The target is a rhodanese-like domain-containing protein from Clostridiaceae.

Target sequence: MYKDIDITESIKLIDENKDLIILDVRTEEEYKEDGYIKNAKLIPLGRLLFSIDELDGYEDSPILVYCRRGSRSMQACEILEDNGFTELYNMMGGFSKLVNEGPKELWNK

Starting nanobody, numbered sequentially along the chain: EVQLVESGGGLVQTGGSLRLSCTASGSLSGLSNMGWYRQVPGTQYELVAGIIRSGRALYEDSVKGRFTISRDNAKNTLYLQMNSLKPEDTGMYYCAGLSRTTGKTSWGQGTQVTVSS

Predicted starting complex, target first:
């Protein structure tokens, strides 16, 4: 149900999809200290497990999910899929790969 | 309202094992997502392991391969089998569950796990 996509595909999705929800499932500390993708909504994985209602209304919206390297975001996609979310993308390589290989204008520090 | 009670914590040496239990006052089948969280005092709760409505298990990277979450609805109990314990696993462990019918989260009171060198 969810799709694993690489950094190139992720950048294209961000560029082409104005309604894209970008979901950061890292810790608050990672968000504050390491930077984040512009316009990302932060819901740490542990909070997401019991706070699906923070995404009420977005069940059919495209959602790109990322963490530091892709493992937590894969688990977030599984939680969301199980709760009826229909268009989910897991960013393989995560924020670390985006910082090293992607355009600098997509993220803040 | 479902009440959750943890047990099975204690003091154990590095490399040892513990099995945590979380028993529900009502039917465990009335809970959808469940999880084990841990906290070192003064820090935020950290998800250790979860089990979602479909039965799929989720793990924090640092425990993957060492810990196993499981759910026994007949005994109204959620388990966390913890193997190859490390001092870094020391903390207060909490069980939590999301009610299917009310959408409310229930939390236990916690059980202490202490791993010595």
């Amino acid at each position: 149900m969810y799709k694993d996509i690489d950094i190139t595909e992720s950048i294209k999705l961000i560029d082409e999809n104005k309604d894209l929800i970008i979901l950061d499932v890292r810790t608050e500390e990672e968000y504050k200290e390491d930077g984040y993708i512009k316009n990302a909504k932060l819901i740490p994985l542990g909070r997401l497990l019991f706070s699906i209602d923070e995404l009420d209304g977005y069940e059919d919206s495209p959602i790109l999910v990322y963490c530091r390297r892709g493992s937590r975001s894969m688990q977030a996609c599984e939680i969301l899929e199980d709760n009826g979310f229909t268009e989910l993308y897991n960013m393989m390589g995560g924020f670390s790969k985006l910082v090293n290989e992607g355009p600098k204008e997509l993220w803040n520090k | 309202e479902v009440q959750l009670v943890e047990s099975g914590g204690g003091l154990v040496q590095t490399g040892g094992s513990l099995r945590l239990s979380c028993t529900a006052s009502g039917s465990l089948s009335g809970l959808s997502n469940m999880g084990w969280y841990r906290q070192v005092p003064g820090t935020q709760y950290e998800l250790v392991a979860g089990i979602i409505r479909s039965g799929r298990a989720l793990y924090e990277d640092s425990v993957k391969g060492r810990f196993t979450i499981s759910r026994d609805n007949a005994k109204n109990t959620l388990y966390l089998q913890m193997n190859s314990l490390k001092p870094e696993d020391t903390g207060m462990y909490y069980c939590a569950g999301l009610s299917r019918t009310t959408g409310k989260t229930s939390w236990g009171q916690g059980t202490q796990v202490t791993v010595s060198s």

Every structure and outcome here is computed, and none has been confirmed by experiment.

Compared with the starting design, our initial template, the binder carrying N33F+R53Y shows a predicted loss of affinity. In the template, N33 in CDR1 hydrogen-bonds to the backbone of target L49 and rests against target L49 and F50, while R53 in CDR2 holds target D82 by a salt bridge and a hydrogen bond to its backbone. Phenylalanine has no polar side-chain group and tyrosine no charge, but the mutant cannot be placed reliably, so the cause remains open.

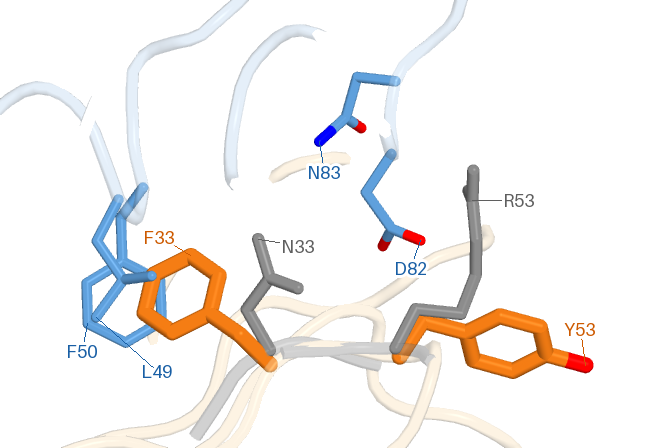
N33F+R53Y is laid onto the template's pose, with old side chains in gray, new ones in orange, and target L49, F50, D82 and N83 in blue. These views use one predicted model apiece and draw its polar contacts as dashes; some don't hold up in repeat predictions, and the text doesn't count them.

In the S54N+L58Y mutant, the modelled interaction is weakened. Both sites are in CDR2: S54 only grazes target D82, whereas L58 sits against Q75 and I79 on a target helix. No dependable pose emerges. Tyrosine may fit poorly where leucine meets that helix, though its effect cannot be separated from that of S54N.

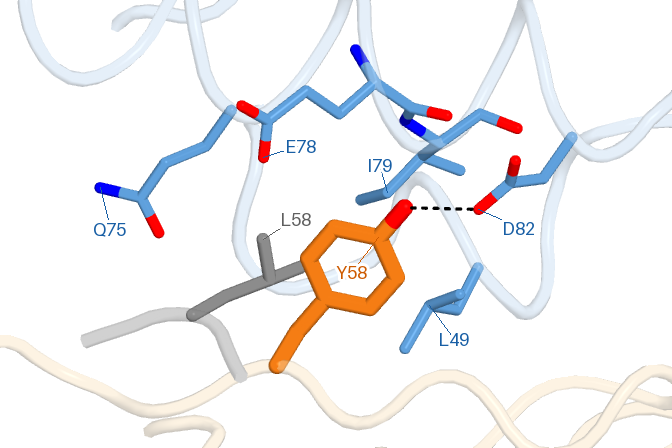
L58Y is shown with target L49, Q75, E78, I79 and D82.

L58H+T105L, placed in the template, shifts predicted binding unfavorably. Histidine brings a polar ring to the leucine's place beside target Q75 and I79, and T105L enlarges a CDR3 side chain that already touches target F50. Either could disturb the packing, and the mutant's placement is too uncertain to say which.

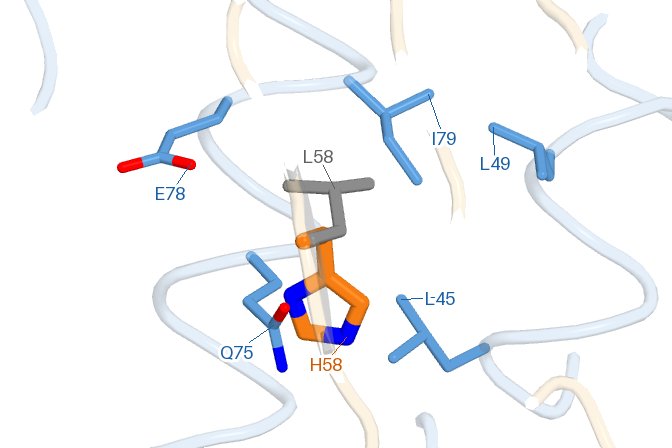
L58H is overlaid on the template's pose near target L45, L49, Q75, E78 and I79.

For L58Y+Y59L, the computed verdict is an impaired binder. Binder Y59 hydrogen-bonds to target Q75 through its own backbone, which leucine could in principle do as well. There is no trustworthy pose to inspect, but the recurrence of L58Y casts suspicion on a ring at that position.

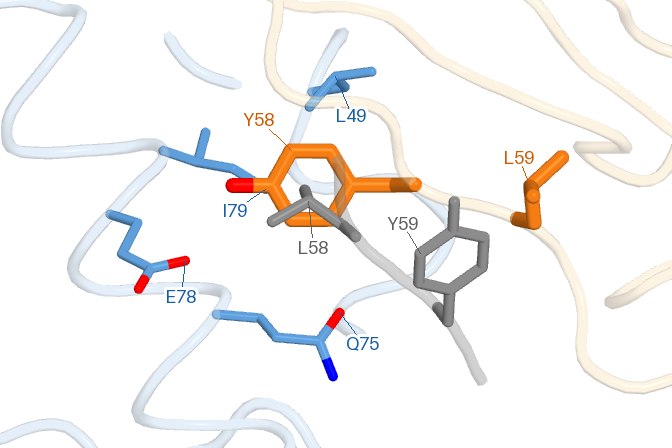
L58Y+Y59L appears beside target L49, Q75, E78 and I79.

With G35E+I52L, the binder is expected to bind less tightly. G35 in CDR1 lies just within reach of target F50, so glutamate would add bulk and charge near a hydrophobic ring. Binder I52, in CDR2, leans on target D82, and leucine changes the branching there. The glutamate looks more disruptive, but without a settled pose that is only an inference.

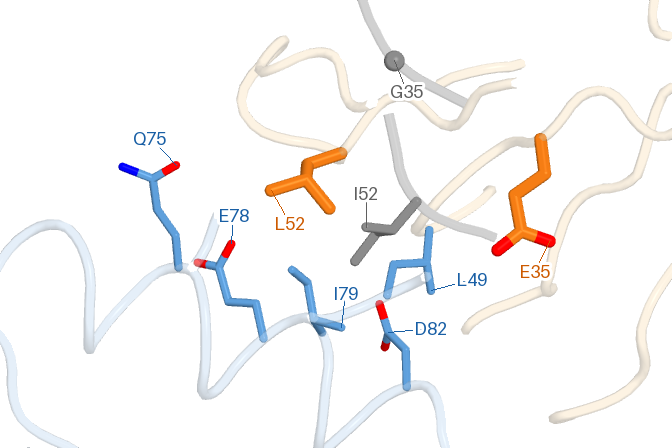
The G35E+I52L mutant is shown with target L49, Q75, E78, I79 and D82.

Relative to the template, the binder carrying L58F+L98Q loses predicted affinity. Phenylalanine keeps binder position 58 hydrophobic but again makes it a ring, while glutamine puts a polar amide where L98 of CDR3 meets target F50. The new contacts are unresolved; poorer shape at one site and lost hydrophobic surface at the other are both plausible.

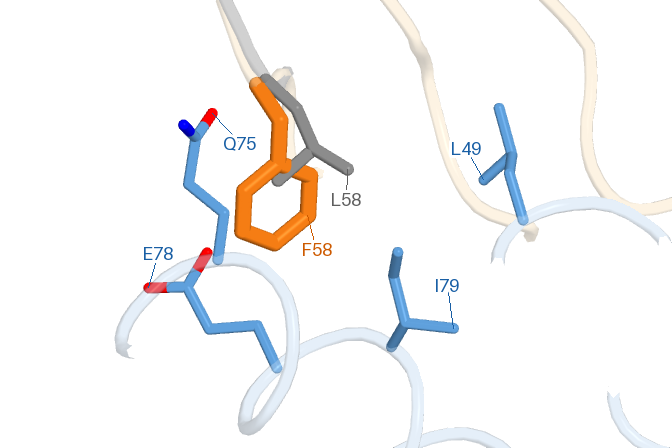
L58F is superimposed on the template's pose beside target L49, Q75, E78 and I79.

In the R53N+L58I mutant, the predicted interaction is strengthened. I58 keeps the contacts with target Q75 and I79 and also reaches target L49, and binder I52 now meets target I79. Meanwhile N53 gives up the arginine's salt bridge and hydrogen bond, only brushing target D82, and framework Q44 loses its hydrogen bond to target E28. Better hydrophobic packing seems to outweigh these polar losses, although neither mutation is tested alone. This mutant becomes the template.

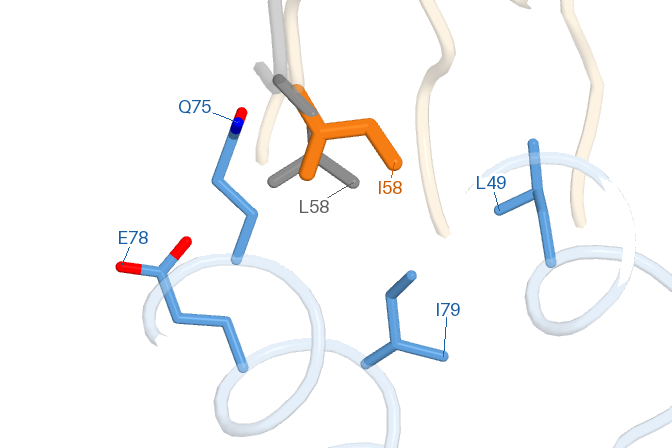
L58I is drawn among target L49, Q75, E78 and I79.

Introducing L31F+R56K into that template shifts computed binding favorably. Binder position 31, in CDR1, makes no lasting contact with the target as either leucine or phenylalanine. In CDR2, K56 lies against target E78 and forms a salt bridge with it, just as arginine does. The contacts do not explain the gain. Both mutations are carried forward.

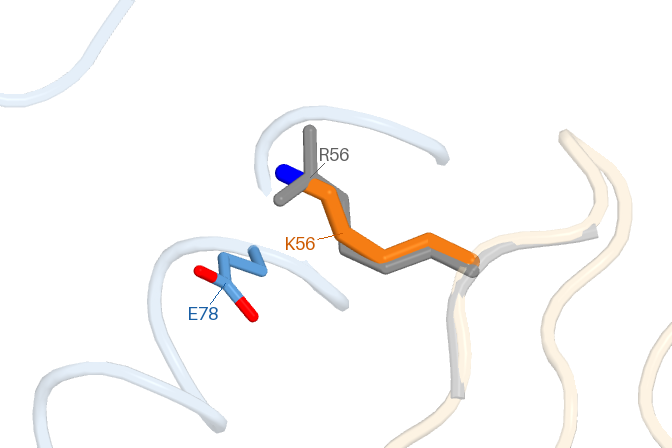
R56K is shown next to target E78.

The prediction for G50K+L98G is a severely impaired binder. G50 in CDR2 sits at the edge of target L49, and lysine would bring a long, charged chain up to that hydrophobic residue. L98G removes a side chain that covers part of target F50, and may also loosen CDR3. The mutant finds no convincing pose, and either change could be responsible.

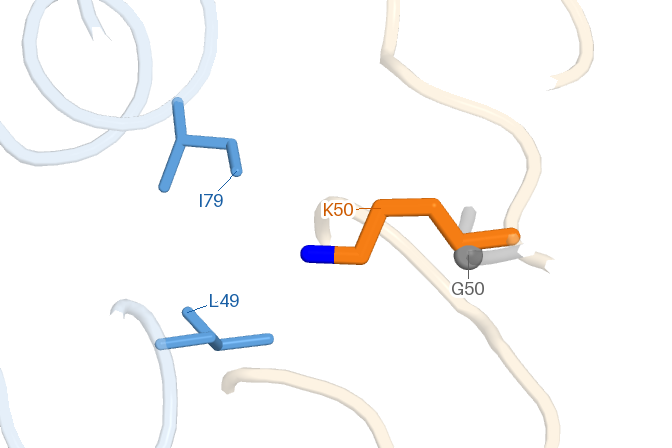
G50K appears with target L49 and I79.

With I52E+I58Y, the binder is expected to bind far less tightly. In the template, both of these binder isoleucines contact target I79, and the one at position 52 also touches target D82. Glutamate would set a negative charge beside that aspartate, while tyrosine returns a ring to position 58. Repulsion and spoiled packing are reasonable guesses, since the mutant's geometry is uncertain.

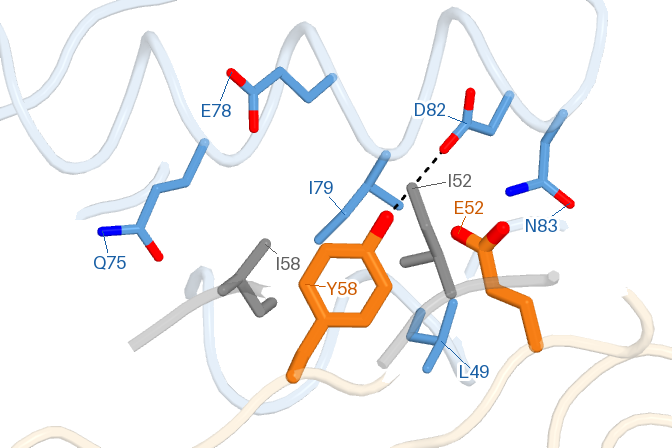
I52E+I58Y is shown with target L49, Q75, E78, I79, D82 and N83.

Against the template, the binder carrying N33I+I58V shows a large loss of predicted affinity. An isoleucine side chain cannot replace the hydrogen bond from N33 to the backbone of target L49. Valine keeps the branching of I58 but is a carbon shorter, and may fall short of target L49, Q75 and I79. No reliable pose confirms this, but both hydrophobic replacements of N33 occur in poorer mutants.

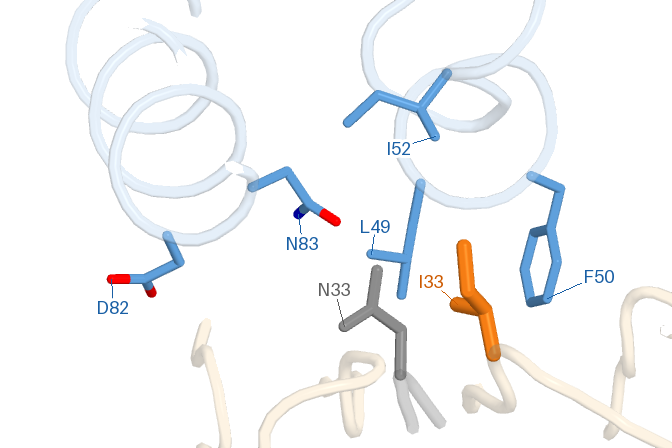
N33I is drawn near target L49, F50, I52, D82 and N83.

In the G50W+I58G mutant, the computed interaction is weakened. Here the bulk moves from one CDR2 position to another: W50 reaches target L45, L49 and Q75, while G58 retains only a glancing contact with Q75. Neither takes over the isoleucine's contact with target I79. In the framework, Y37 stops packing against target G46, L47 trades target L45 for L49, and Q44 gains a hydrogen bond to target E29. The tryptophan appears to be an incomplete substitute that also shifts its neighbors.

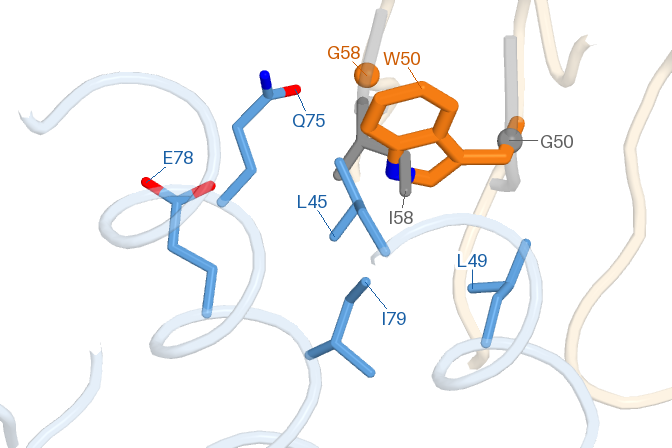
G50W+I58G is shown against target L45, L49, Q75, E78 and I79.

G97D+T105S, placed in the template, shifts predicted binding sharply for the worse. Both CDR3 positions border target F50, G97 lightly and T105 more closely. Aspartate introduces charge near the ring and removes glycine's backbone freedom, and serine lacks threonine's methyl group. Any of these might matter, but the complex is too poorly defined to tell.

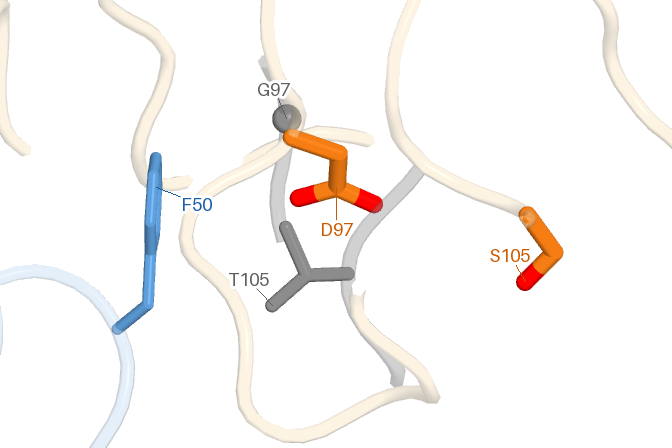
G97D+T105S is laid onto the template's pose around target F50.

For Y59R+G97D, the modelled verdict is a much poorer binder. Arginine need not break the backbone hydrogen bond from binder position 59 to target Q75, though there is no credible pose in which to check. G97D is now common to two large losses, which suggests, without isolating it, that aspartate is unwelcome beside target F50.

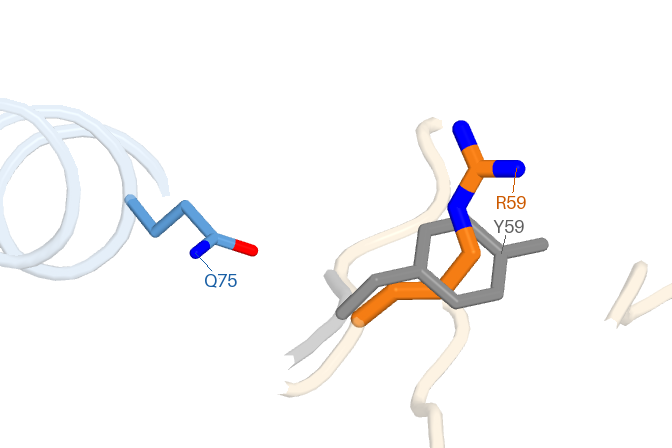
Y59R appears beside target Q75.

With S54R+A96L, the binder is expected to hold the target less tightly. In the current template S54 hydrogen-bonds to target D82; arginine instead lies against that residue and forms a salt bridge. L96 in CDR3 contacts target F50, as alanine does. Nothing in these contacts accounts for the loss, so a new salt bridge is no guarantee of a better design.

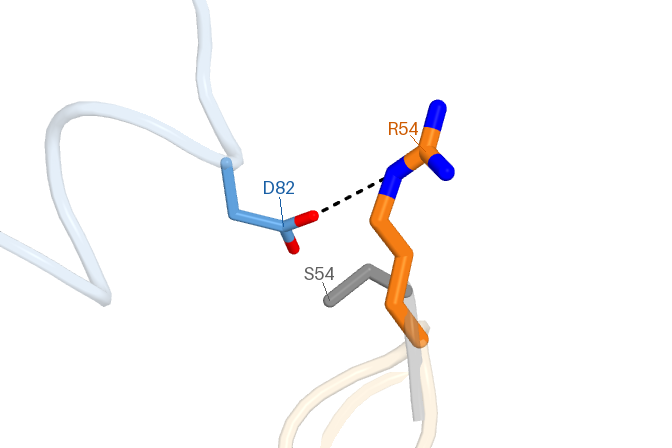
S54R is shown with target D82.

In comparison to the template, the binder carrying K56H+L98Y has lower predicted affinity. H56 still touches target E78, but a hydrogen bond replaces the salt bridge. Y98 keeps target F50 and extends to the target's own I52, and binder S32 and N33 gain hydrogen bonds to target N83. Elsewhere, binder L47 moves from target L45 to L49, binder Y37 loses its packing against target G46, and binder S54 loses its bond to target D82. The added contacts apparently fail to repay the lost charge pair or the altered framework packing.

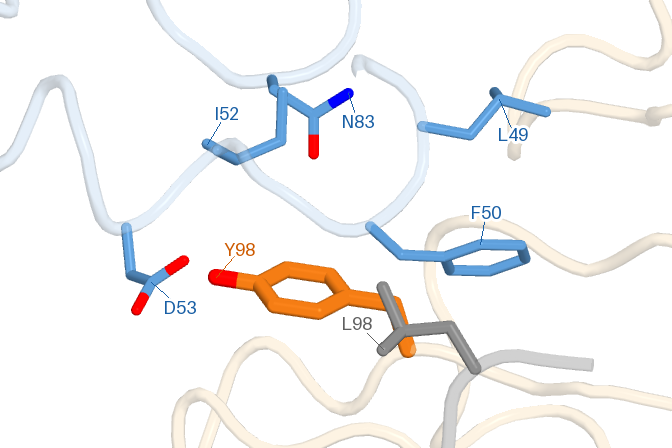
L98Y is drawn with target L49, F50, I52, D53 and N83.

In the A57G+T105V mutant, the modelled interaction is strengthened. V105 sits against target F50 as threonine does, with nearly the same shape but a methyl in place of the hydroxyl, which plausibly suits the ring better. In CDR2, A57 has no persistent target contact, while G57 just reaches target Q75. The hydrogen bond from binder S54 to target D82 disappears. The gain belongs to the pair, and both mutations are kept.

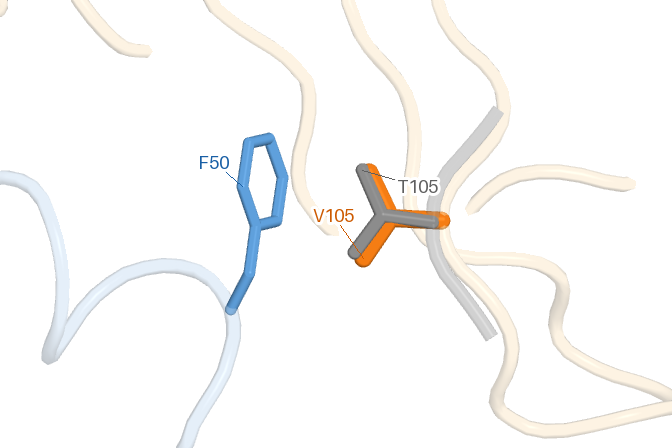
T105V is shown beside target F50.

The best design is therefore L31F+R53N+R56K+A57G+L58I+T105V. It is predicted to bind far better than the starting nanobody, with moderate confidence in the modelled interface.

Final sequence: EVQLVESGGGLVQTGGSLRLSCTASGSLSGFSNMGWYRQVPGTQYELVAGIINSGKGIYEDSVKGRFTISRDNAKNTLYLQMNSLKPEDTGMYYCAGLSRTTGKVSWGQGTQVTVSS

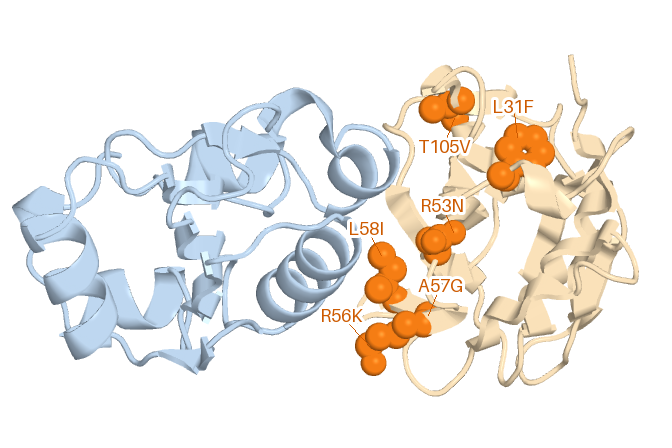
The whole final complex is shown with the target in pale blue, the binder in pale orange, and side chains that differ from the start as orange spheres.

What the predictions favor against this target is closely fitted aliphatic packing around its L49, F50 and I79. Target F50 is surrounded by binder N33, Y37, A96, L98 and V105, with the last three supplying small to medium nonpolar side chains. On the helix bearing target Q75 and I79, the favored arrangement is isoleucine at binder positions 52 and 58. Binder L47 extends the packing to target L45 and G46.

Polar contacts frame that core. Binder N33 and Y37 hydrogen-bond to the target backbone at L49 and G46, so their polar groups look worth keeping, as does a positive side chain at binder position 56 opposite target E78. Binder D61 and K64 hydrogen-bond to target S71, and the backbones of binder N53 and Y59 bond to target D82 and Q75, respectively. A salt bridge to target D82 appears dispensable.

The predictions disfavor mutants with a ring or a shortened side chain at binder position 58, a hydrophobic replacement for N33, or glutamine, glycine or tyrosine in place of L98. The same goes for added bulk or charge at binder G35, G50 and G97, and for an acid at binder position 52. Because every mutation arrives with a partner, these preferences are inferences, but together they favor modest refinements of shape and hydrophobicity over larger side chains that simply add contacts.